The target is the translation elongation factor EFTu/EF1A C-terminal domain-containing protein from Hymenobacter, and the sequence used here may be a single domain of it. Every structure and every binding outcome below comes from computational prediction; none has been measured.

Target sequence: MKNSETKRLELDFTCSLPEVRLRPGLRTSVWAEDAPEYCTPCEFQQVAGSSAPVRVKVVVLDPDDRITERYVHATFYFGHPGRIVGYGQLVALVGEED

The binder is an antibody Fv, a heavy-chain variable domain (HC) paired with a light-chain variable domain (LC). Residues are numbered sequentially along each chain, not by an antibody scheme.

Starting design, HC then LC: VH: QVQLQESGPGLVKPSETLSLTCTVSGGSITTSRYFWGWIRQPPGKGLEWIGSIYYKGFTLYNPSLKSRVTISVDTSKNQFSLKMNSMTAADTAVYYCARLVFLQATPKSPGVNFYIDYWGQGTLVTVSS VL: QSALTQPPSVSGAPGQRVAISCTGSSANIGGGYVVHWYQQLPRTAPKLLIYGNDERPSGVPDRFSGSQSGTSASLVITGLQPEDEADYFCQSFDFSLFAIVFGTGTKVTVL

Structure prediction before any mutation:
Amino acid sequence: MKNSETKRLELDFTCSLPEVRLRPGLRTSVWAEDAPEYCTPCEFQQVAGSSAPVRVKVVVLDPDDRITERYVHATFYFGHPGRIVGYGQLVALVGEED
Amino acid sequence: QVQLQESGPGLVKPSETLSLTCTVSGGSITTSRYFWGWIRQPPGKGLEWIGSIYYKGFTLYNPSLKSRVTISVDTSKNQFSLKMNSMTAADTAVYYCARLVFLQATPKSPGVNFYIDYWGQGTLVTVSS
Amino acid sequence: QSALTQPPSVSGAPGQRVAISCTGSSANIGGGYVVHWYQQLPRTAPKLLIYGNDERPSGVPDRFSGSQSGTSASLVITGLQPEDEADYFCQSFDFSLFAIVFGTGTKVTVL
């Protein structure tokens, strides 16, 4: 039985703030471009590569099960609405993690 | 009415690990939109958030404490727990468990936020040899 | 080095108005993170007093009110009562720390 309230997102990510060091354990907020009112906490788990876009895996709290397979290829923003840390295109949902 | 009750030792030796448990009654720990957290207050001083957990395992920790804190949940017992390693005298405090309401962003409040709607009664933890 | 700063104490006579400031920064209150307030009576756990800048939970008298402007918030108590003698803490979220942050606390004394 799938657990839909915690999602693992795989994205091609571009960091927008040069002072931010993109590393596993980085915590911030995330929202889909079309739904900024559903901003939610996330944590970067894996960061692969050195030049943008960087492949990342991010664990996201999704209590309303808003992030579904239909968001593959959609743009997600990371940070705070007044201070964007970066953005990424969703490559895949990797299934739910604890 | 939801009630939260801390349990665990009141005395911890320096360098040892604090282990506290919070038992939730009058409501379910598996309820959506709630985080379950720990806050501490040194005697006569202010409040410090330690960390919080969503029942599915998603955690948030105070970055100043993150390296020595683990929060976990046991949904079958309707409980959540705190472990804090390497205790020192500076960690002497009243420890509160809490239910936090997750406030998802809106156009009028664009950042994520949390408030505490229920507090446990608190348990004093003294770090002394 | 607190992210949110409050005056250490304020005082007033019964029936008077007192105000408690909570001063933050662009990383918290100024970034659109709402402020919550807690009342802590002597030798008790804190209790939610105001959430979302200005919302009162059921059971909180309307003589307590909150507001936010810029990087600061304010808690106002009108018609001050002896039972209002307590410590008051503001609380918000800081996006730089990615953490819940509390104010330094204010002791209200009723003269």

In the starting model, the HC covers most of the site. Its first two CDRs lie over target Glu5, Leu61 and Asp64: HC Tyr54 and HC Tyr55 hydrogen-bond to Glu5, HC Phe35 packs against Leu61, and HC Arg33 forms a salt bridge with Asp64. HC Phe58 and HC Phe102 fill a greasy patch around target Pro41, flanked by Val59 and Leu61. The long CDR-H3 continues across target Tyr38 and Cys39 to Pro81. The LC holds the other edge, where LC Gly31, LC Tyr33 and LC Phe95 meet target His80, and LC Phe98 rests on target Arg27, Thr28 and Pro41. This design is the first template.

## Mutant 1: HC p.Tyr54Leu

HC p.Tyr54Leu / the target: strongly unfavorable, by prediction. HC Tyr54, in CDR-H2, hydrogen-bonds to target Glu5 and packs against both Glu5 and Leu61. With leucine, the model no longer settles on a reliable placement of the binder, so no new contacts can be read. Leucine could still offer a greasy surface to Leu61, but it has no polar group for the acidic Glu5, which probably explains much of the loss. The template stays as it was.

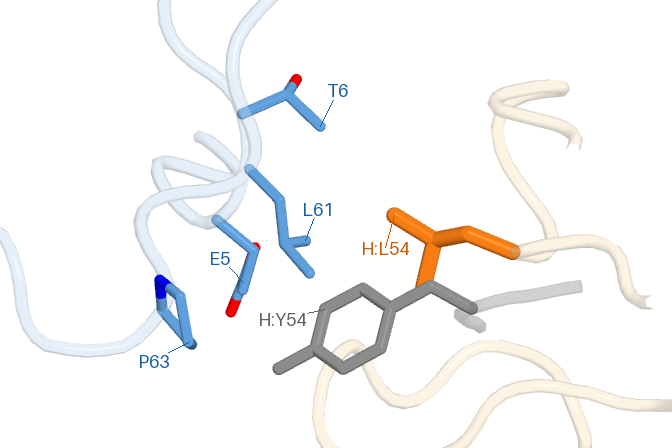
HC p.Tyr54Leu beside target Glu5, Thr6, Leu61 and Pro63, with the old side chain gray, the new one orange and the target's residues blue. Dashes in these pictures mark polar contacts in a single prediction; the text follows the consensus of the predictions, so the two can differ.

## Mutant 2: HC p.Gly111Leu

Under HC p.Gly111Leu, predicted affinity for the target goes up plainly. HC Gly111, near the end of CDR-H3, has no side chain and only grazes target His80. The leucine packs against His80 and the neighboring Pro81, and this added nonpolar contact is a likely source of the gain. It comes with losses elsewhere in the loop: HC Gln104 gives up its hydrogen bond to the backbone of target Tyr38 and its packing on that residue, and HC Ala105 leaves target Cys39. The prediction favors the mutant despite these losses, and it becomes the template.

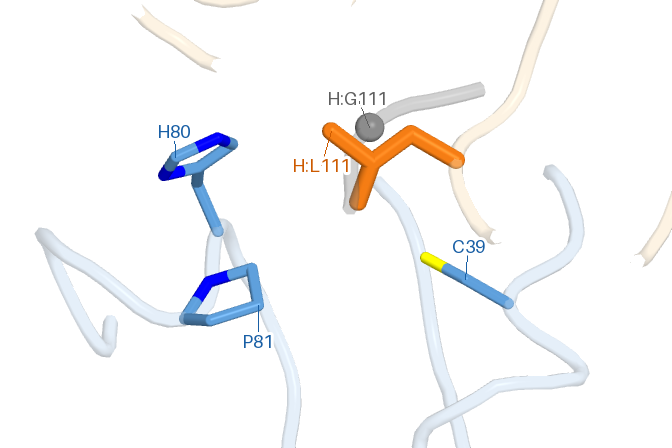
HC p.Gly111Leu beside target Cys39, His80 and Pro81.

## Mutant 3: HC p.Pro107Thr

With HC p.Pro107Thr, the binder is predicted to bind the target much more tightly. HC Pro107 sits in CDR-H3 without a steady target contact, and the threonine that replaces it only comes near target Glu37. The larger changes are at other positions. HC Gln104 regains its hydrogen bond to the backbone of target Tyr38 and its packing there, and the side chain of HC Thr59 now hydrogen-bonds to target Arg27. The benefit may therefore be indirect, through a loop that sits better, though the contacts do not prove it. The substitution is carried forward into the template.

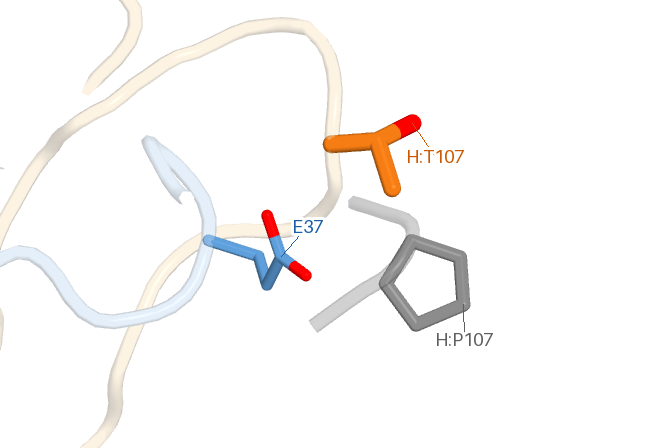
HC p.Pro107Thr beside target Glu37, with the old binder laid onto the new pose.

## Mutant 4: LC p.Phe95Tyr

Relative to the template, LC p.Phe95Tyr seems to leave predicted complex formation with the target unaffected. LC Phe95, in CDR-L3, packs against target His80 and Arg83, and the tyrosine packs against the same two residues. Both side chains are aromatic and similar in size, which fits the even result; the added hydroxyl gains no recorded contact. The template keeps phenylalanine.

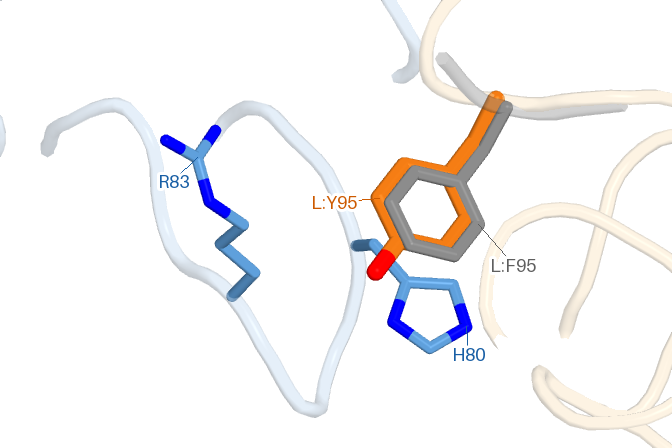
LC p.Phe95Tyr beside target His80 and Arg83.

## Mutant 5: LC p.Gly31Val

LC p.Gly31Val / the target: strongly unfavorable, by prediction. LC Gly31, in CDR-L1, hydrogen-bonds to target His80 through its backbone. The valine packs on His80 instead, and that backbone bond is gone. LC Tyr33 also stops packing on His80, HC Leu111 leaves target Pro81, and HC Thr59 loses its side-chain hydrogen bond to target Arg27. A likely reason is size: the spot that suits glycine seems to have little room for a branched side chain. The template is unchanged.

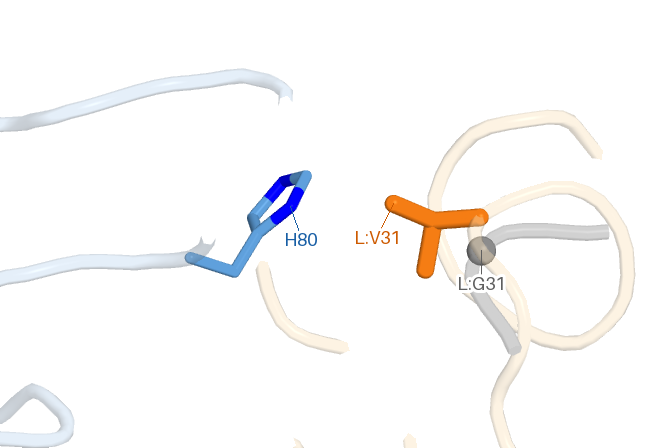
LC p.Gly31Val beside target His80.

## Mutant 6: LC p.Tyr33Leu

Under LC p.Tyr33Leu, predicted affinity for the target goes down sharply. LC Tyr33, also in CDR-L1, packs its ring against target His80. The leucine makes no steady contact with the target at all. It is nonpolar but smaller and not aromatic, so it probably cannot replace the ring's broad contact with histidine. The template retains the tyrosine.

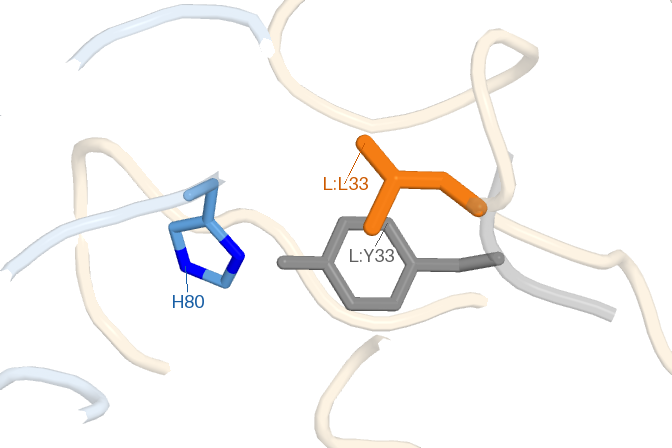
LC p.Tyr33Leu beside target His80.

## Mutant 7: HC p.Thr106Leu

With HC p.Thr106Leu, the binder is predicted to bind the target more tightly, a plain gain. HC Thr106 lies in CDR-H3, next to the threonine introduced at position 107. Neither the old threonine nor the new leucine holds a steady target contact, and no other contact is recorded as changing. The contacts therefore leave this improvement unexplained. The mutant becomes the template.

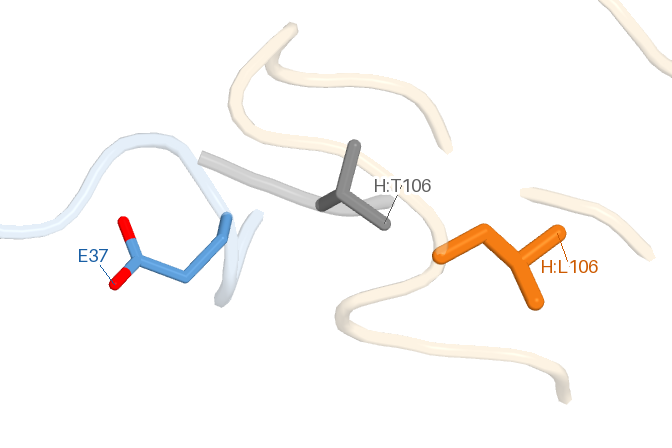
HC p.Thr106Leu beside target Glu37.

## Mutant 8: LC p.Phe98Glu

Relative to the template, LC p.Phe98Glu seems to disfavor predicted complex formation with the target, and strongly. LC Phe98, in CDR-L3, packs on target Arg27, Thr28, Ser29 and Pro41. With glutamate, the model finds no dependable pose. A negative charge might have been expected to suit Arg27, but any such attraction evidently does not make up for the loss of a large aromatic side chain at a spot that also includes Pro41. The template is unchanged.

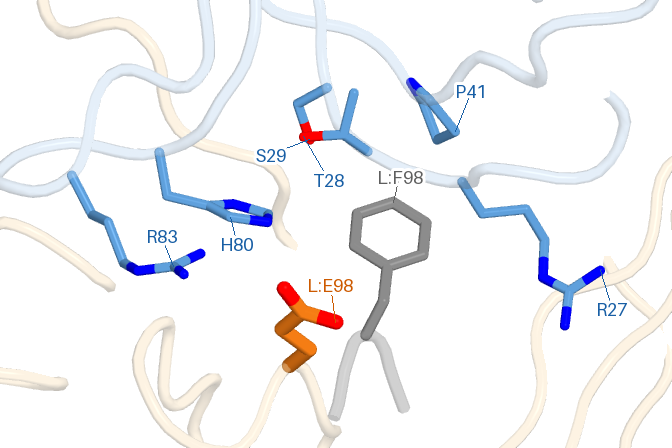
LC p.Phe98Glu beside target Arg27, Thr28, Ser29, Pro41, His80 and Arg83.

## Mutant 9: HC p.Phe58Asn

HC p.Phe58Asn / the target: strongly unfavorable, by prediction. HC Phe58, in CDR-H2, packs into the patch formed by target Pro41, Cys42 and Val59. Once asparagine takes its place, the binder's position can no longer be modelled with confidence. Asparagine is smaller and polar, so it is probably a poor filler for a largely nonpolar patch. The template keeps the phenylalanine.

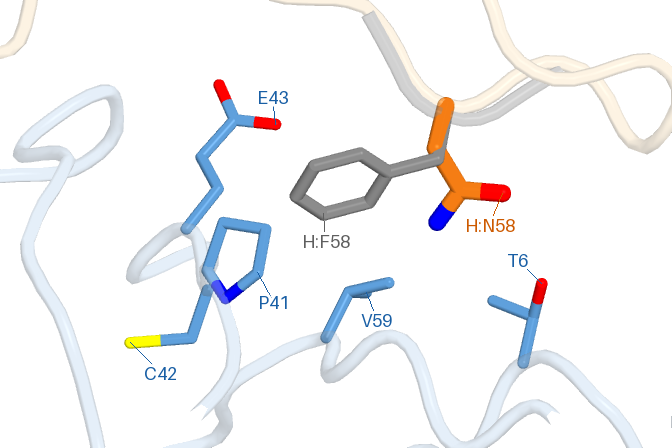
HC p.Phe58Asn beside target Thr6, Pro41, Cys42, Glu43 and Val59, with the variant laid onto the earlier design's pose.

## Mutant 10: HC p.Phe114Gln

Under HC p.Phe114Gln, predicted affinity for the target drops steeply. HC Phe114, late in CDR-H3, makes only marginal contact with target Pro41, and the glutamine makes none that lasts. The effects appear at a distance: HC Arg33 no longer packs on target Pro63, HC Tyr55 no longer packs on Glu5, and the backbone of HC Thr59 loses its hydrogen bond to Arg27, while HC Phe58 gains packing on Leu61. One reading is that the large, nonpolar phenylalanine supports the binder's own shape more than it touches the target. The template stays in place.

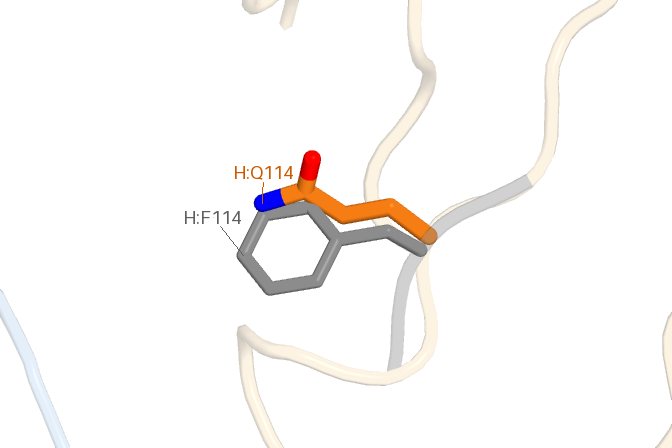
HC p.Phe114Gln, with the old binder laid onto the new pose and no target residue close enough to be drawn.

## Mutant 11: HC p.Phe102Thr

With HC p.Phe102Thr, the binder is predicted to bind the target far less tightly. HC Phe102, early in CDR-H3, packs on target Thr40, Pro41, Leu61 and Pro63. The threonine keeps none of these as a steady contact, and HC Arg33 loses its packing on Pro63 as well. Threonine is probably too small to cover what the aromatic ring covered. The template is unchanged.

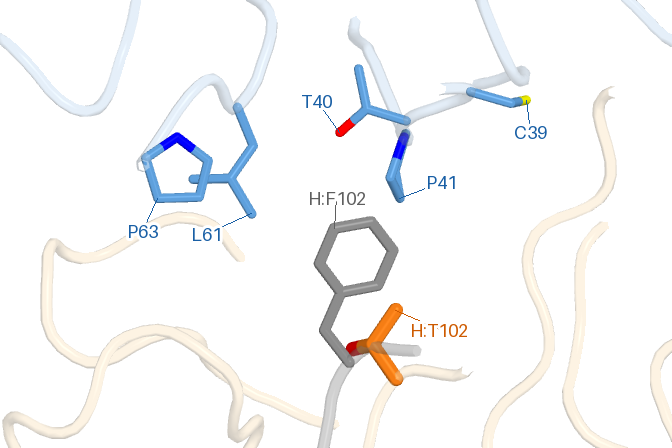
HC p.Phe102Thr beside target Cys39, Thr40, Pro41, Leu61 and Pro63.

## Mutant 12: HC p.Ser32Thr

Relative to the template, HC p.Ser32Thr seems to leave predicted complex formation with the target about where it was. HC Ser32, in CDR-H1, hydrogen-bonds to target Glu5. The threonine has only fleeting contact with Glu5 and Pro63. Since the outcome hardly moves, this hydrogen bond probably contributes little by itself, perhaps because HC Tyr54 and HC Tyr55 also engage Glu5. The template keeps serine.

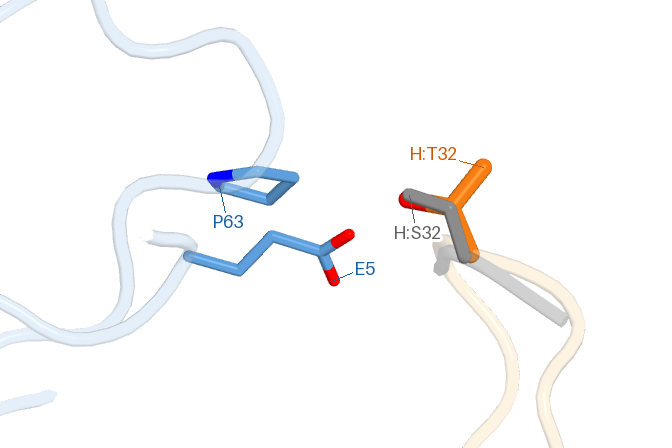
HC p.Ser32Thr beside target Glu5 and Pro63.

## Mutant 13: LC p.Gly31His

LC p.Gly31His / the target: strongly unfavorable, by prediction. This substitution returns to the CDR-L1 glycine whose backbone hydrogen-bonds to target His80. The histidine makes contacts of its own, packing on target Pro81 and hydrogen-bonding to that residue's backbone. The glycine's bond to His80 is lost, however, and so is the packing of LC Tyr33 on His80. Valine at this position brought the same two losses, so bulk here is the likely common fault, whether the side chain is polar or not. The template retains glycine.

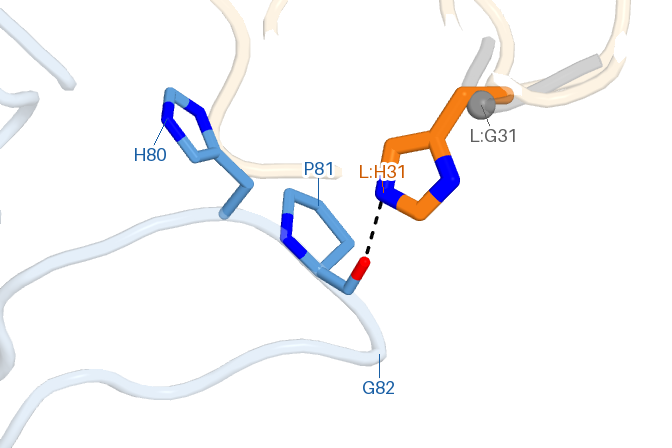
LC p.Gly31His beside target His80, Pro81 and Gly82.

## Mutant 14: HC p.Arg33Lys

Under HC p.Arg33Lys, predicted affinity for the target holds steady. HC Arg33, in CDR-H1, packs on target Pro63 and forms a salt bridge with target Asp64. The lysine does both. Each side chain is long and positively charged, which is probably what the acidic Asp64 requires. The template keeps arginine.

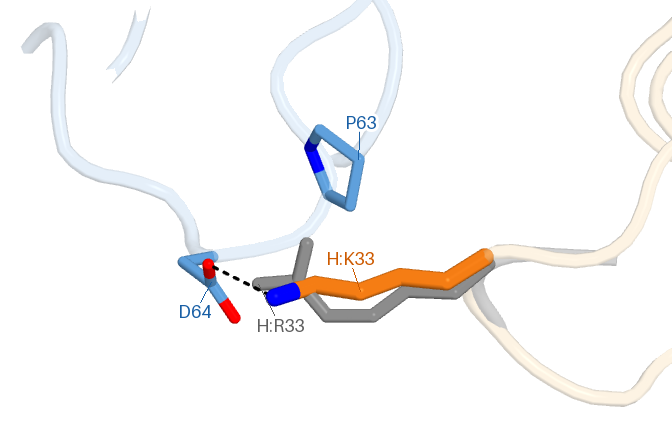
HC p.Arg33Lys beside target Pro63 and Asp64.

## Mutant 15: HC p.Pro110Leu

With HC p.Pro110Leu, the binder is predicted to bind the target far less tightly. HC Pro110, in CDR-H3, packs on target Trp31, Pro36, Cys39 and Pro81. The leucine keeps all of these except Cys39. Further along the loop, HC Ala105 loses its packing on target Glu37 and its backbone-to-backbone hydrogen bond there, and HC Arg33 leaves Pro63. Nonpolar character alone is evidently not enough; the proline's shape may help hold the loop in place. The template is unchanged.

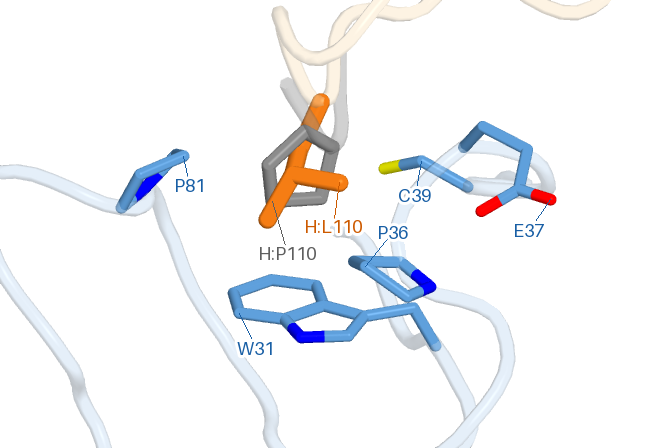
HC p.Pro110Leu beside target Trp31, Pro36, Glu37, Cys39 and Pro81.

## The resulting design

The best design overall is the template left by mutant 7, which carries HC p.Gly111Leu + p.Pro107Thr + p.Thr106Leu. It is predicted to bind far better than the starting design, in a confidently modelled pose.

Final design, HC then LC: VH: QVQLQESGPGLVKPSETLSLTCTVSGGSITTSRYFWGWIRQPPGKGLEWIGSIYYKGFTLYNPSLKSRVTISVDTSKNQFSLKMNSMTAADTAVYYCARLVFLQALTKSPLVNFYIDYWGQGTLVTVSS VL: QSALTQPPSVSGAPGQRVAISCTGSSANIGGGYVVHWYQQLPRTAPKLLIYGNDERPSGVPDRFSGSQSGTSASLVITGLQPEDEADYFCQSFDFSLFAIVFGTGTKVTVL

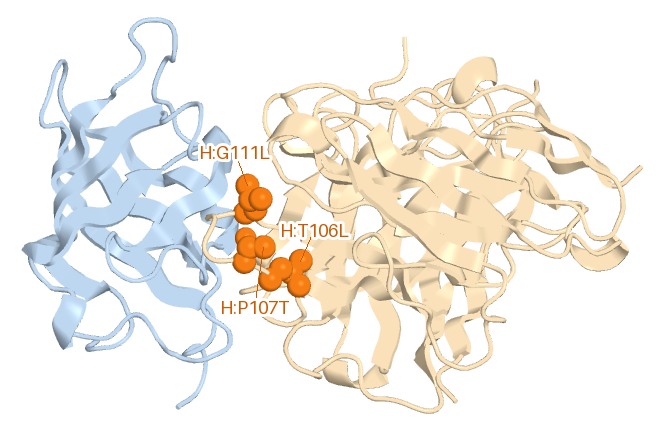
The whole final complex, with the target pale blue, the binder pale orange and the side chains that differ from the start shown as orange spheres.

## What this target wants from a binder

The predictions favor large aromatic side chains over the nonpolar center of the site. HC Phe58, HC Phe102 and LC Phe98 all meet target Pro41, and a small or polar replacement at any of them is predicted to be very costly. HC Phe114 also appears to need its bulk, though it hardly touches the target.

At the Glu5 edge, HC Tyr54 should pair an aromatic ring with a polar group, while HC Ser32 tolerates threonine. Opposite Asp64, position 33 of the HC needs a long, positively charged side chain, and arginine and lysine serve equally well.

Around His80, the predictions favor an aromatic residue at LC 95, either phenylalanine or tyrosine, and tyrosine rather than leucine at LC 33. LC 31 is best left as glycine, since both valine and histidine are predicted to do serious harm.

In CDR-H3, proline is preferred to leucine at position 110. The gains at 111, 107 and 106 were each seen on the template of the moment, so their separate worth in the starting design is untested. The leucine at 111 first packed on His80 and Pro81, yet the final model shows no steady contact for it, and the contacts never account for the gain at 106. Those three results are useful leads, but weaker guides to chemistry than the aromatic positions.